The surface our antibody covers is part helix, part strand, with a loop in the middle. The helix offers positive charges, the strands offer hydrophobic side chains, and two histidines and an aspartate lie in and around the loop. It belongs to a DUF38 domain-containing protein from Cytophagales.

Here is the target: MSQVTSDSQQLLFETSHSSLHQCDELERYILQFKGDSIHFRACELITFKRKVQKIDLVKLLDSETPDVEIVHMPHCDRIFAFTIEDVLELKELFAGAFTMLELNSMIHRQLVRRPF

And here is our starting Fv: VH: QVQLVQSGAEVKKPGSSVKVSCKASGYTFTDYSIHWVRQAPGQGLEWMGIIYPKYGIAYYNQRFKGRVTITADESTSTAYMELSSLRSEDTAVYYCARIDLSLGALAYWGQGTLVTVSS VL: DIVMTQTPLSLSVTPGQPASISCRSSQSLEFSEDDTYLHWYLQKPGQSPQLLIYKVSNRFSGVPDRFSGSGSGTDFTLKISRVEAEDVGVYYCMQNVDDPITFGQGTKLEIK

Predicted starting complex, target first:
């Protein structure tokens, strides 16, 4: 049984069924979501987050279409189907994870950068 | 090696439906999505949507939502595009296509299927 | 939707002379520093589209080196250094940086 090594990964945030880790060594982000492991480059993660955050939950609830929102990333052949519950969890996950990324960046600048 | 072979030309009446098939070979069918693109006579190319066969998930250009249904049959390695409530402006050549992931572009195209809708 | 605008829509070229086709997008096609998802296709008469150039400037396998692509951001160019009879057809730019995938209107190349 293969396992993801934790030595090179840092947990950014987690929710009931998901987590986001940062892997500096591979320059990747790893989304664990309901048993699936999804790897992103930084640019892919930012794009995915924007698409999830743009989902209008009111329209989804009021829609005549299925109760599933599709997120498609056309350049890399990746497509996802999310329920309303999934979208809410992902919005929470990304709010927490990107706040942590901002905090980590600020701490890194304070510890690494020298004053003039 | 990667081949996409489509069903033959069709002539349809307005208000009917058409279902075009795209049989894939030379790769693992469930590893890649199939895109559908159409081209009206003398016109440009218009992306209609995509199916990811592994999960049966389809995504449509909003311009066709409600009239187009894209499906896949893993057992026959075949994708299908069905367009309902046909109009004369749906007369076009319909293509299936697949991405080459290393290139990030639609590199493999079917031969096209002419659908003629005549009143 | 990202609108792709090609110019000219038609051009007539004497064999052996250069040709240049412009494509402008309504939004930047840069996905990352290294990846700009702008591609060029040729559709020869009676044929399916065929990939010529992927990600701005990379020739697809088997494409002659007289074809070259350039550009960045929203402005892109396909050049043919010496047009040959086999280059006749309609040229399309395409973006797949965001949904929906969109194509330019096409540029018809003819031999004088």
């Amino acid at each position: 049984m293969s396992q993801v090594t934790s030595d090179s990964q840092q947990l950014l945030f987690e929710t009931s069924h998901s987590s986001l880790h940062q892997c500096d060594e591979l320059e990747r982000y790893i989304l664990q979501f309901k048993g699936d492991s999804i790897h992103f480059r930084a640019c892919e993660l930012i794009t995915f987050k924007r698409k999830v955050q743009k989902i209008d939950l009111v329209k989804l609830l009021d829609s005549e279409t299925p109760d599933v929102e599709i997120v498609h990333m056309p350049h890399c052949d990746r497509i996802f189907a999310f329920t309303i519950e999934d979208v809410l969890e992902l919005k929470e996950l990304f709010a927490g994870a990107f706040t942590m990324l901002e905090l980590n960046s600020m701490i890194h600048r304070q510890l690494v950068r020298r004053p003039f | 090696q990667v081949q996409l072979v489509q069903s033959g030309a069709e002539v349809k009446k307005p208000g009917s439906s058409v279902k075009v098939s795209c049989k894939a070979s030379g790769y693992t069918f469930t590893d890649y999505s199939i895109h559908w693109v159409r081209q009206a006579p003398g016109q440009g190319l218009e992306w209609m949507g995509i199916i990811y066969p592994k999960y049966g998930i389809a995504y449509y250009n909003q311009r066709f939502k409600g009239r187009v249904t894209i499906t896949a049959d893993e057992s026959t390695s075949t994708a299908y595009m069905e367009l309902s409530s046909l109009r004369s402006e749906d007369t076009a050549v319909y293509y299936c296509a697949r991405i080459d992931l290393s290139l990030g572009a639609l590199a493999y195209w079917g031969q096209g299927t002419l659908v003629t809708v005549s009143s | 939707d990202i609108v792709m605008t090609q110019t000219p829509l038609s051009l007539s070229v004497t064999p052996g002379q250069p040709a240049s086709i412009s494509c402008r997008s309504s939004q930047s096609l840069e996905f990352s520093e290294d990846d700009t998802y702008l591609h060029w296709y040729l559709q020869k008469p009676g044929q399916s589209p065929q990939l010529l150039i992927y990600k701005v400037s990379n020739r697809f396998s088997g494409v002659p080196d007289r074809f070259s692509g350039s550009g960045s951001g929203t402005d892109f160019t396909l050049k043919i250094s010496r047009v040959e009879a086999e280059d006749v057809g309609v040229y399309y730019c395409m973006q797949n940086v965001d949904d929906p995938i969109t194509f330019g209107q096409g540029t018809k190349l003819e031999i004088k």

Nothing here has been measured; the structures and binding effects are all computational predictions. Residues are numbered sequentially along each chain.

At the start, the heavy chain covers the target's strand residues Ile70, His72, Asp77 and Ile79. The light chain takes the target's loop at Pro74 and His75 and its helix around Cys43, with salt bridges to Arg41 and Lys51.

Our first mutant is light-chain Asp99→Tyr, and its predicted binding strength is lower than the starting design's. In CDR-L3, the aspartate pairs with target Lys51 and hydrogen-bonds to His72. Tyrosine still rests against target His72 and Pro74 but makes neither polar contact, and some neighbouring packing goes too. Bulk seems a poor substitute for that chemistry.

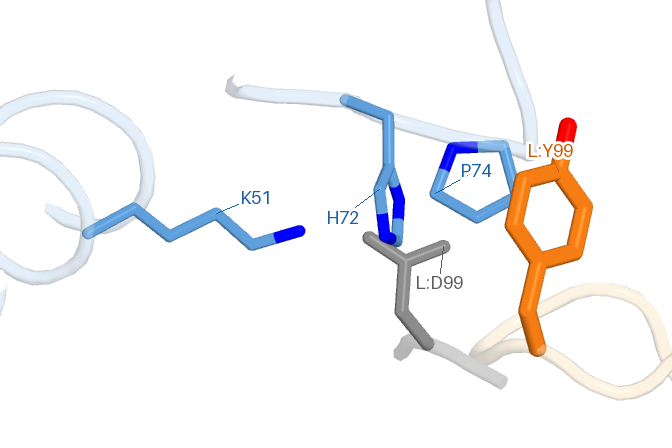
Light-chain Asp99→Tyr, with the old side chain gray, the new one orange, and target Lys51, His72 and Pro74 blue. These views use one predicted model apiece and draw its polar contacts as dashes; the description keeps to bonds found in a majority of the models.

With light-chain Asp99→Asn, the modelled interface is also likely worse than at the start. Asparagine has nearly the same shape, keeps the hydrogen bond to target His72 and adds one to its backbone. But it cannot form the salt bridge to target Lys51, which suggests that the charge matters.

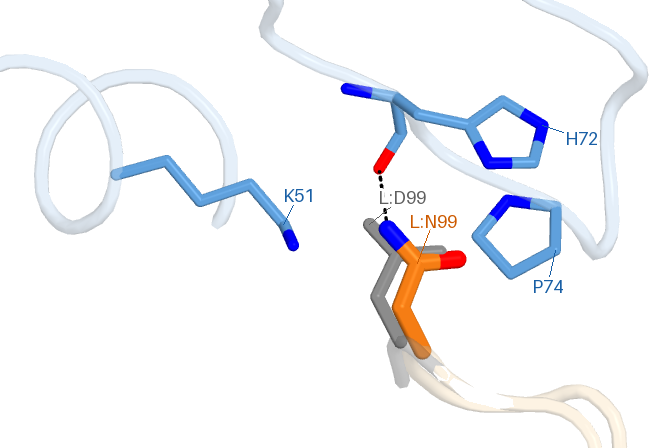
Light-chain Asp99→Asn beside target Lys51, His72 and Pro74.

Light-chain Phe31→Ile, in CDR-L1, is predicted to make the binder stickier. Phenylalanine spreads across target Cys43, Glu44, Thr47 and His75; isoleucine keeps only Cys43 and His75. Elsewhere, heavy-chain Tyr52 gains a hydrogen bond to target Asp77 and heavy-chain Tyr55 meets target Ile79, while light-chain Asp99 loses its salt bridge. The local contacts don't explain the gain, which may reflect the whole binder resettling. This becomes the best design so far.

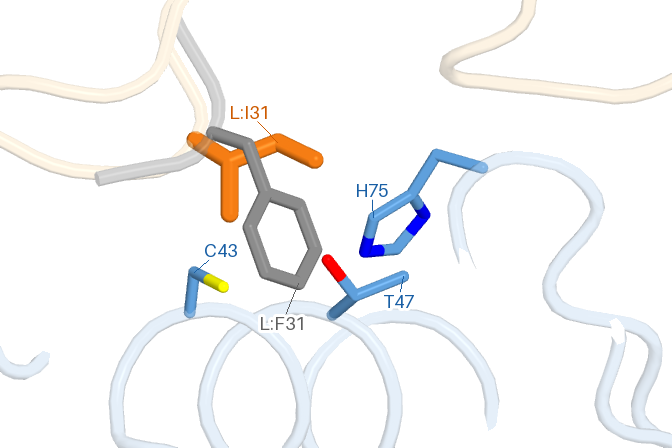
Light-chain Phe31→Ile near target Cys43, Thr47 and His75, with the old binder laid onto the new pose.

Computed binding strength for heavy-chain Tyr52→Asp/Tyr55→Asn seems level with the best design so far. In CDR-H2, Tyr52 hydrogen-bonds to target His72 and Asp77, and both tyrosines lean on target Ile79. Their replacements make almost no contact. However, heavy-chain His35 now bonds to target Asp77, and heavy-chain Trp47 and Ile50 add packing, perhaps compensating. We keep neither swap.

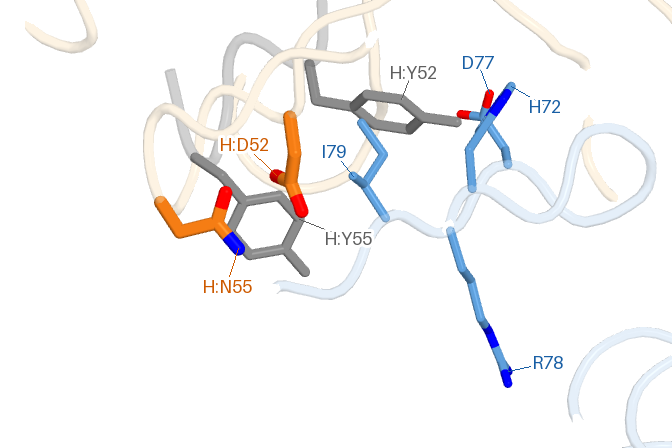
Heavy-chain Tyr52→Asp/Tyr55→Asn with target His72, Asp77, Arg78 and Ile79.

Take heavy-chain Tyr52→Asp alone, and the predicted interface is again about equal. The aspartate only grazes target Ile79, heavy-chain Ser33 loses its hydrogen bonds to target Asp77, and the same neighbours step in. So the tyrosine looks replaceable despite its many contacts, though the best design so far stays unchanged.

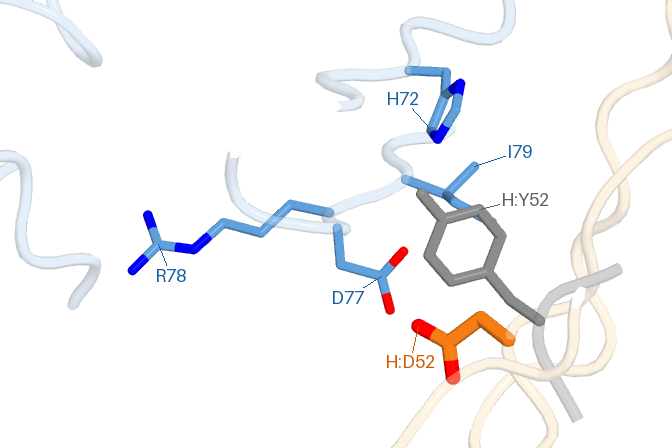
Heavy-chain Tyr52→Asp facing target His72, Asp77, Arg78 and Ile79.

Heavy-chain Tyr32→Gly/Ile99→Val leaves the binder no more or less sticky in the model. Position 32, in CDR-H1, hardly reaches target Asp77 with either residue. In CDR-H3, the shorter valine gives up isoleucine's packing against that aspartate. That contact appears to count for little, and we leave the pair behind.

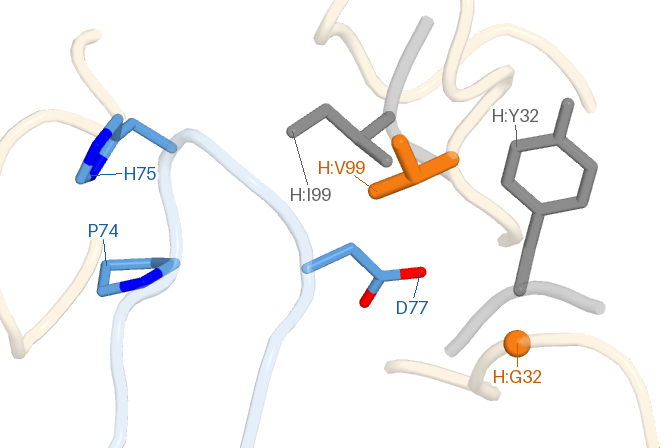
Heavy-chain Tyr32→Gly/Ile99→Val near target Pro74, His75 and Asp77.

For light-chain Glu33→Asp, expected binding strength matches the best design so far. This CDR-L1 swap shortens the side chain and preserves its charge. Neither version holds a steady contact with the target, which probably explains the indifference. Glutamate stays.

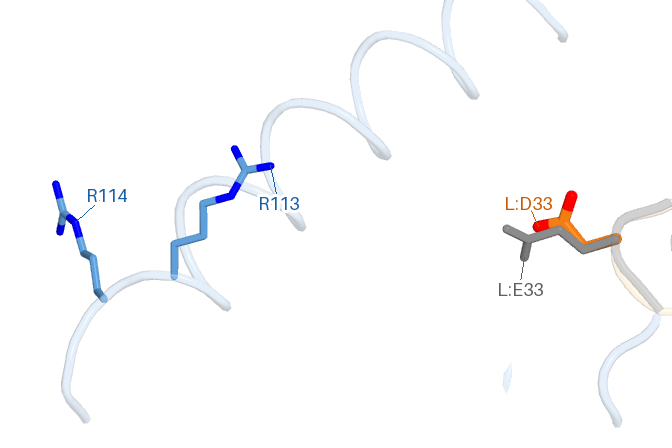
Light-chain Glu33→Asp, shown with target Arg113 and Arg114.

Next door, light-chain Ser32→Arg gives a modelled interface that is likely no better or worse. Serine only brushes the target's helix, whereas arginine lies along Ala42, Cys43 and Ile46, and light-chain Asp99 regains its salt bridge. The contacts don't explain why this brings no benefit, and the swap is set aside.

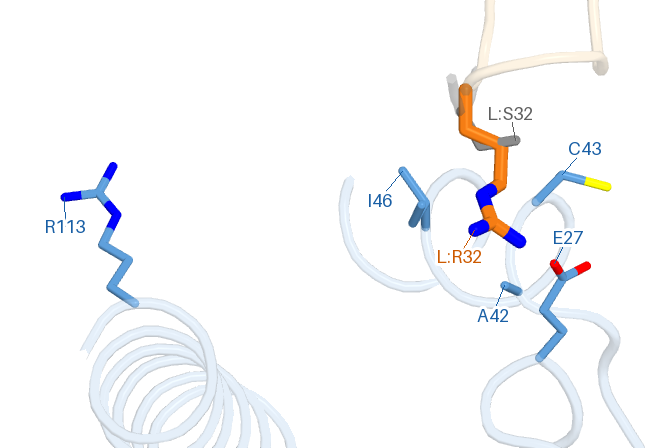
Light-chain Ser32→Arg with target residues including Ala42, Cys43 and Ile46.

Heavy-chain Gly104→Gln is predicted to leave stickiness about where it is. This CDR-H3 glycine scarcely meets target His75, while glutamine hydrogen-bonds to its backbone. The new bond may only repay the cost of ordering a flexible side chain and stripping away its water. We stay with glycine.

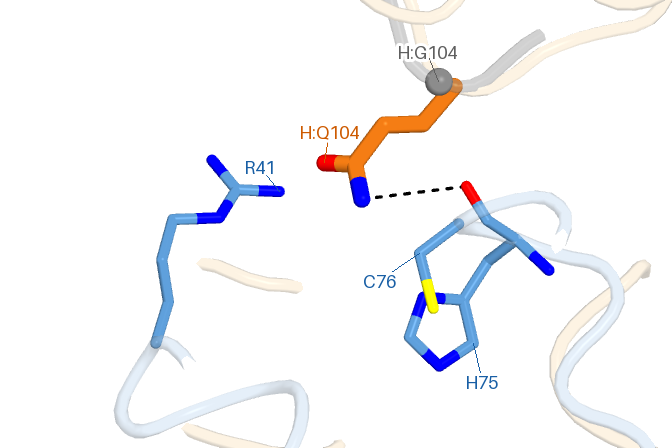
Heavy-chain Gly104→Gln beside target Arg41, His75 and Cys76.

Now consider heavy-chain Tyr59→Trp/light-chain Asp98→Gly. Predicted binding strength is far lower than for the best design so far. Tryptophan keeps the CDR-H2 packing on target Ile70 and His72 and adds Ile79, although heavy-chain Tyr52 and Tyr55 lose contacts nearby. In CDR-L3, glycine abandons salt bridges to target Lys51 and Lys54. Losing an acid opposite two lysines is a plausible cause, but this mutant cannot separate the swaps.

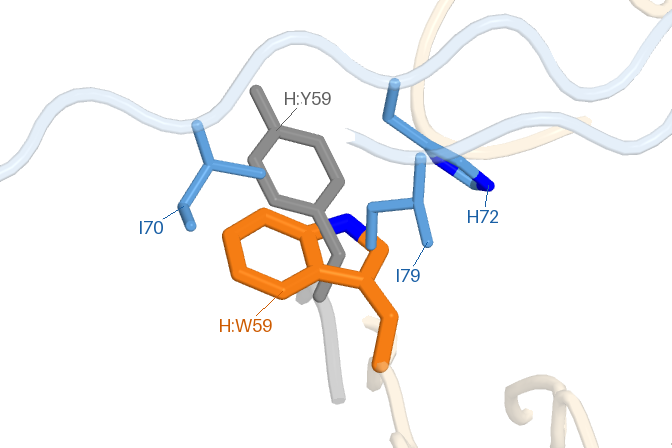
Heavy-chain Tyr59→Trp against target Ile70, His72 and Ile79.

For heavy-chain Tyr52→Asn/light-chain Asp99→Asn, the computed interface is likely worse than that of the best design so far. Heavy-chain Asn52 retains only the packing on target Ile79, while light-chain Asn99 bonds to target His72 and touches Pro74. Our earlier single swaps cast suspicion on the lost charge. Yet light-chain Asp99 has no salt bridge in this parent, so any such effect may be longer-range attraction.

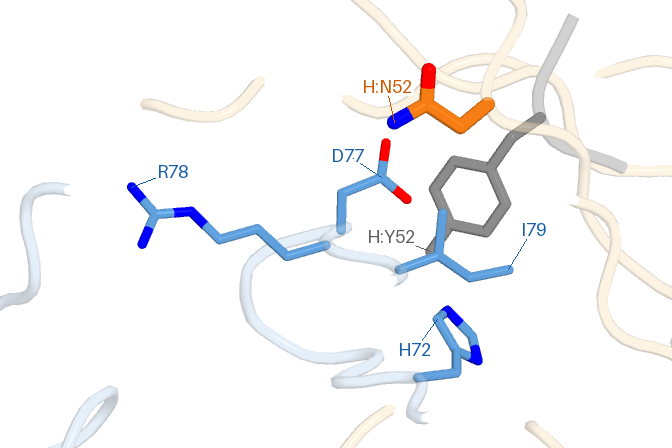
Heavy-chain Tyr52→Asn with target His72, Asp77, Arg78 and Ile79.

Heavy-chain Ser33→Asn/Tyr52→Asp renders the binder stickier, by prediction. In CDR-H1, serine already bonds to target Asp77, partly through its own backbone; asparagine reaches both that residue's side chain and its backbone. With the tyrosine ring gone, heavy-chain His35 again joins in. Since Tyr52→Asp alone changes little, we can infer that asparagine makes the difference, at least in this pairing. We carry both swaps forward.

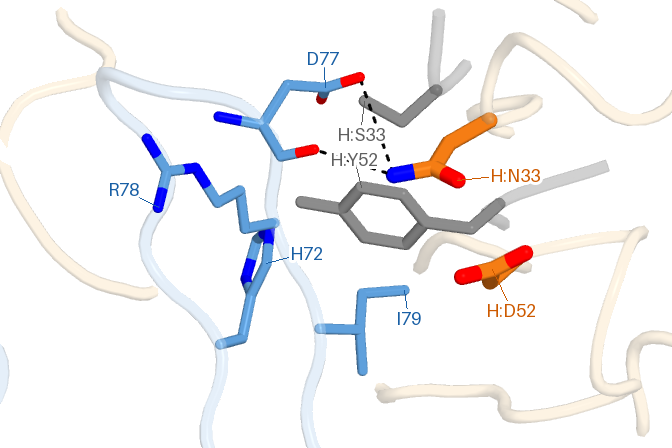
Heavy-chain Ser33→Asn/Tyr52→Asp near target His72, Asp77, Arg78 and Ile79.

On that background, modelled binding strength for light-chain Ile31→Phe seems level with the best design so far. Both residues touch target Cys43 and His75, and the restored ring adds Glu44. Isoleucine stays, but its earlier advantage apparently depends on the rest of the interface.

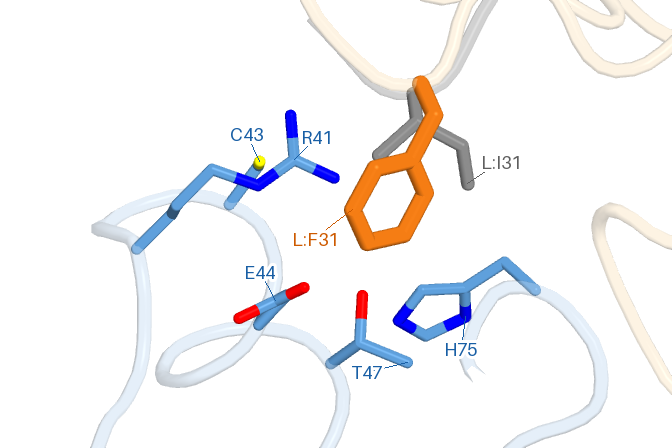
Light-chain Ile31→Phe among target Arg41, Cys43, Glu44, Thr47 and His75.

With heavy-chain Ile57→Phe/light-chain Ser32→Phe, the predicted interface is likely better than that of the best design so far. In CDR-H2, position 57 trades target Ile70 and Ile79 for Phe80, keeping Ala81. In CDR-L1, position 32 moves from target Cys43 to Ile46, and light-chain Asp34 replaces its neighbour Asp35 as the partner of target Arg41. Both rings find hydrophobic surface, so either or both could be responsible. We keep the pair.

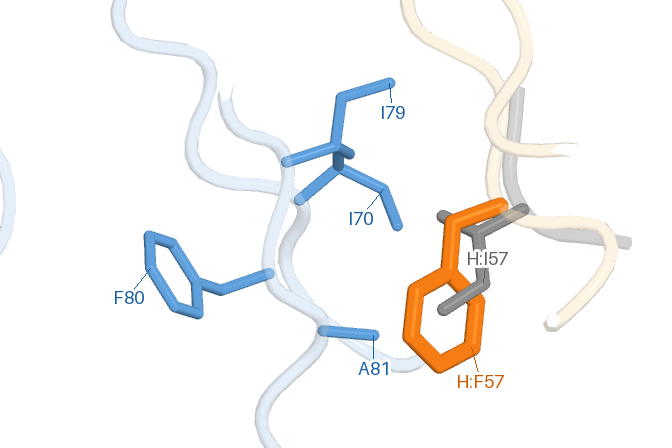
Heavy-chain Ile57→Phe beside target Ile70, Ile79, Phe80 and Ala81.

Heavy-chain Asn33→Ser/light-chain Tyr37→Phe is expected to make the binder far less sticky. Serine loses asparagine's hydrogen bonds to target Asp77 and now only skims the surface. The CDR-L1 ring still meets target His75 without its hydroxyl, though light-chain Asn96 loses its bond to the backbone of target Pro74. This fits an important role for heavy-chain Asn33, but the missing hydroxyl may contribute. Neither swap is kept.

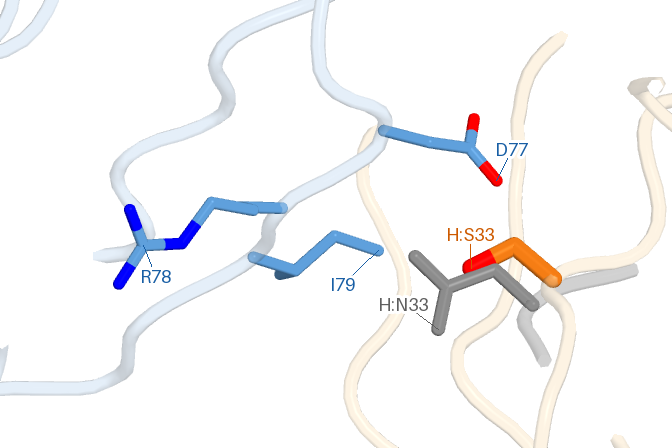
Heavy-chain Asn33→Ser with target Asp77, Arg78 and Ile79.

So the best design overall carries heavy-chain Ser33→Asn/Tyr52→Asp/Ile57→Phe and light-chain Phe31→Ile/Ser32→Phe. It is predicted to bind far better than the start, with a confidently modelled interface.

Here is its sequence: VH: QVQLVQSGAEVKKPGSSVKVSCKASGYTFTDYNIHWVRQAPGQGLEWMGIIDPKYGFAYYNQRFKGRVTITADESTSTAYMELSSLRSEDTAVYYCARIDLSLGALAYWGQGTLVTVSS VL: DIVMTQTPLSLSVTPGQPASISCRSSQSLEIFEDDTYLHWYLQKPGQSPQLLIYKVSNRFSGVPDRFSGSGSGTDFTLKISRVEAEDVGVYYCMQNVDDPITFGQGTKLEIK

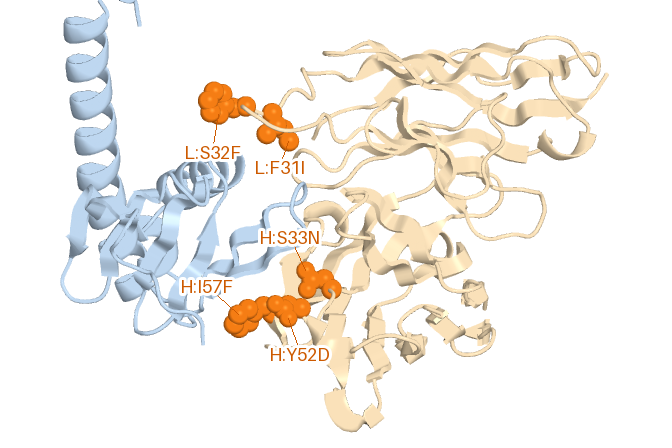
The whole complex, with the target pale blue, the binder pale orange, and side chains that differ from the start as orange spheres.

What does this target want from a binder? At target Asp77, the predictions favor hydrogen-bonding partners: asparagine at heavy-chain 33, accompanied by His35 and with aspartate at heavy-chain 52. Facing the target's Arg50 and Lys51, they favor acids at light-chain 98 and 99, with the cleaner evidence for 99. In between, light-chain Asn96 holds the backbone of the target's loop, and light-chain Tyr37 rests on target His75.

Around that polar centre, they favor hydrophobic cover. Phenylalanines at heavy-chain 57 and light-chain 32, tested only together, meet target Phe80 and Ile46, while light-chain 31 can take isoleucine or phenylalanine, depending on context.

The things to avoid are removing the CDR-L3 charges and making combinations that loosen the hold on target Asp77. Nor should we chase contacts for their own sake: arginine at light-chain 32 and glutamine at heavy-chain 104 both touch more of the target, with no predicted gain in binding.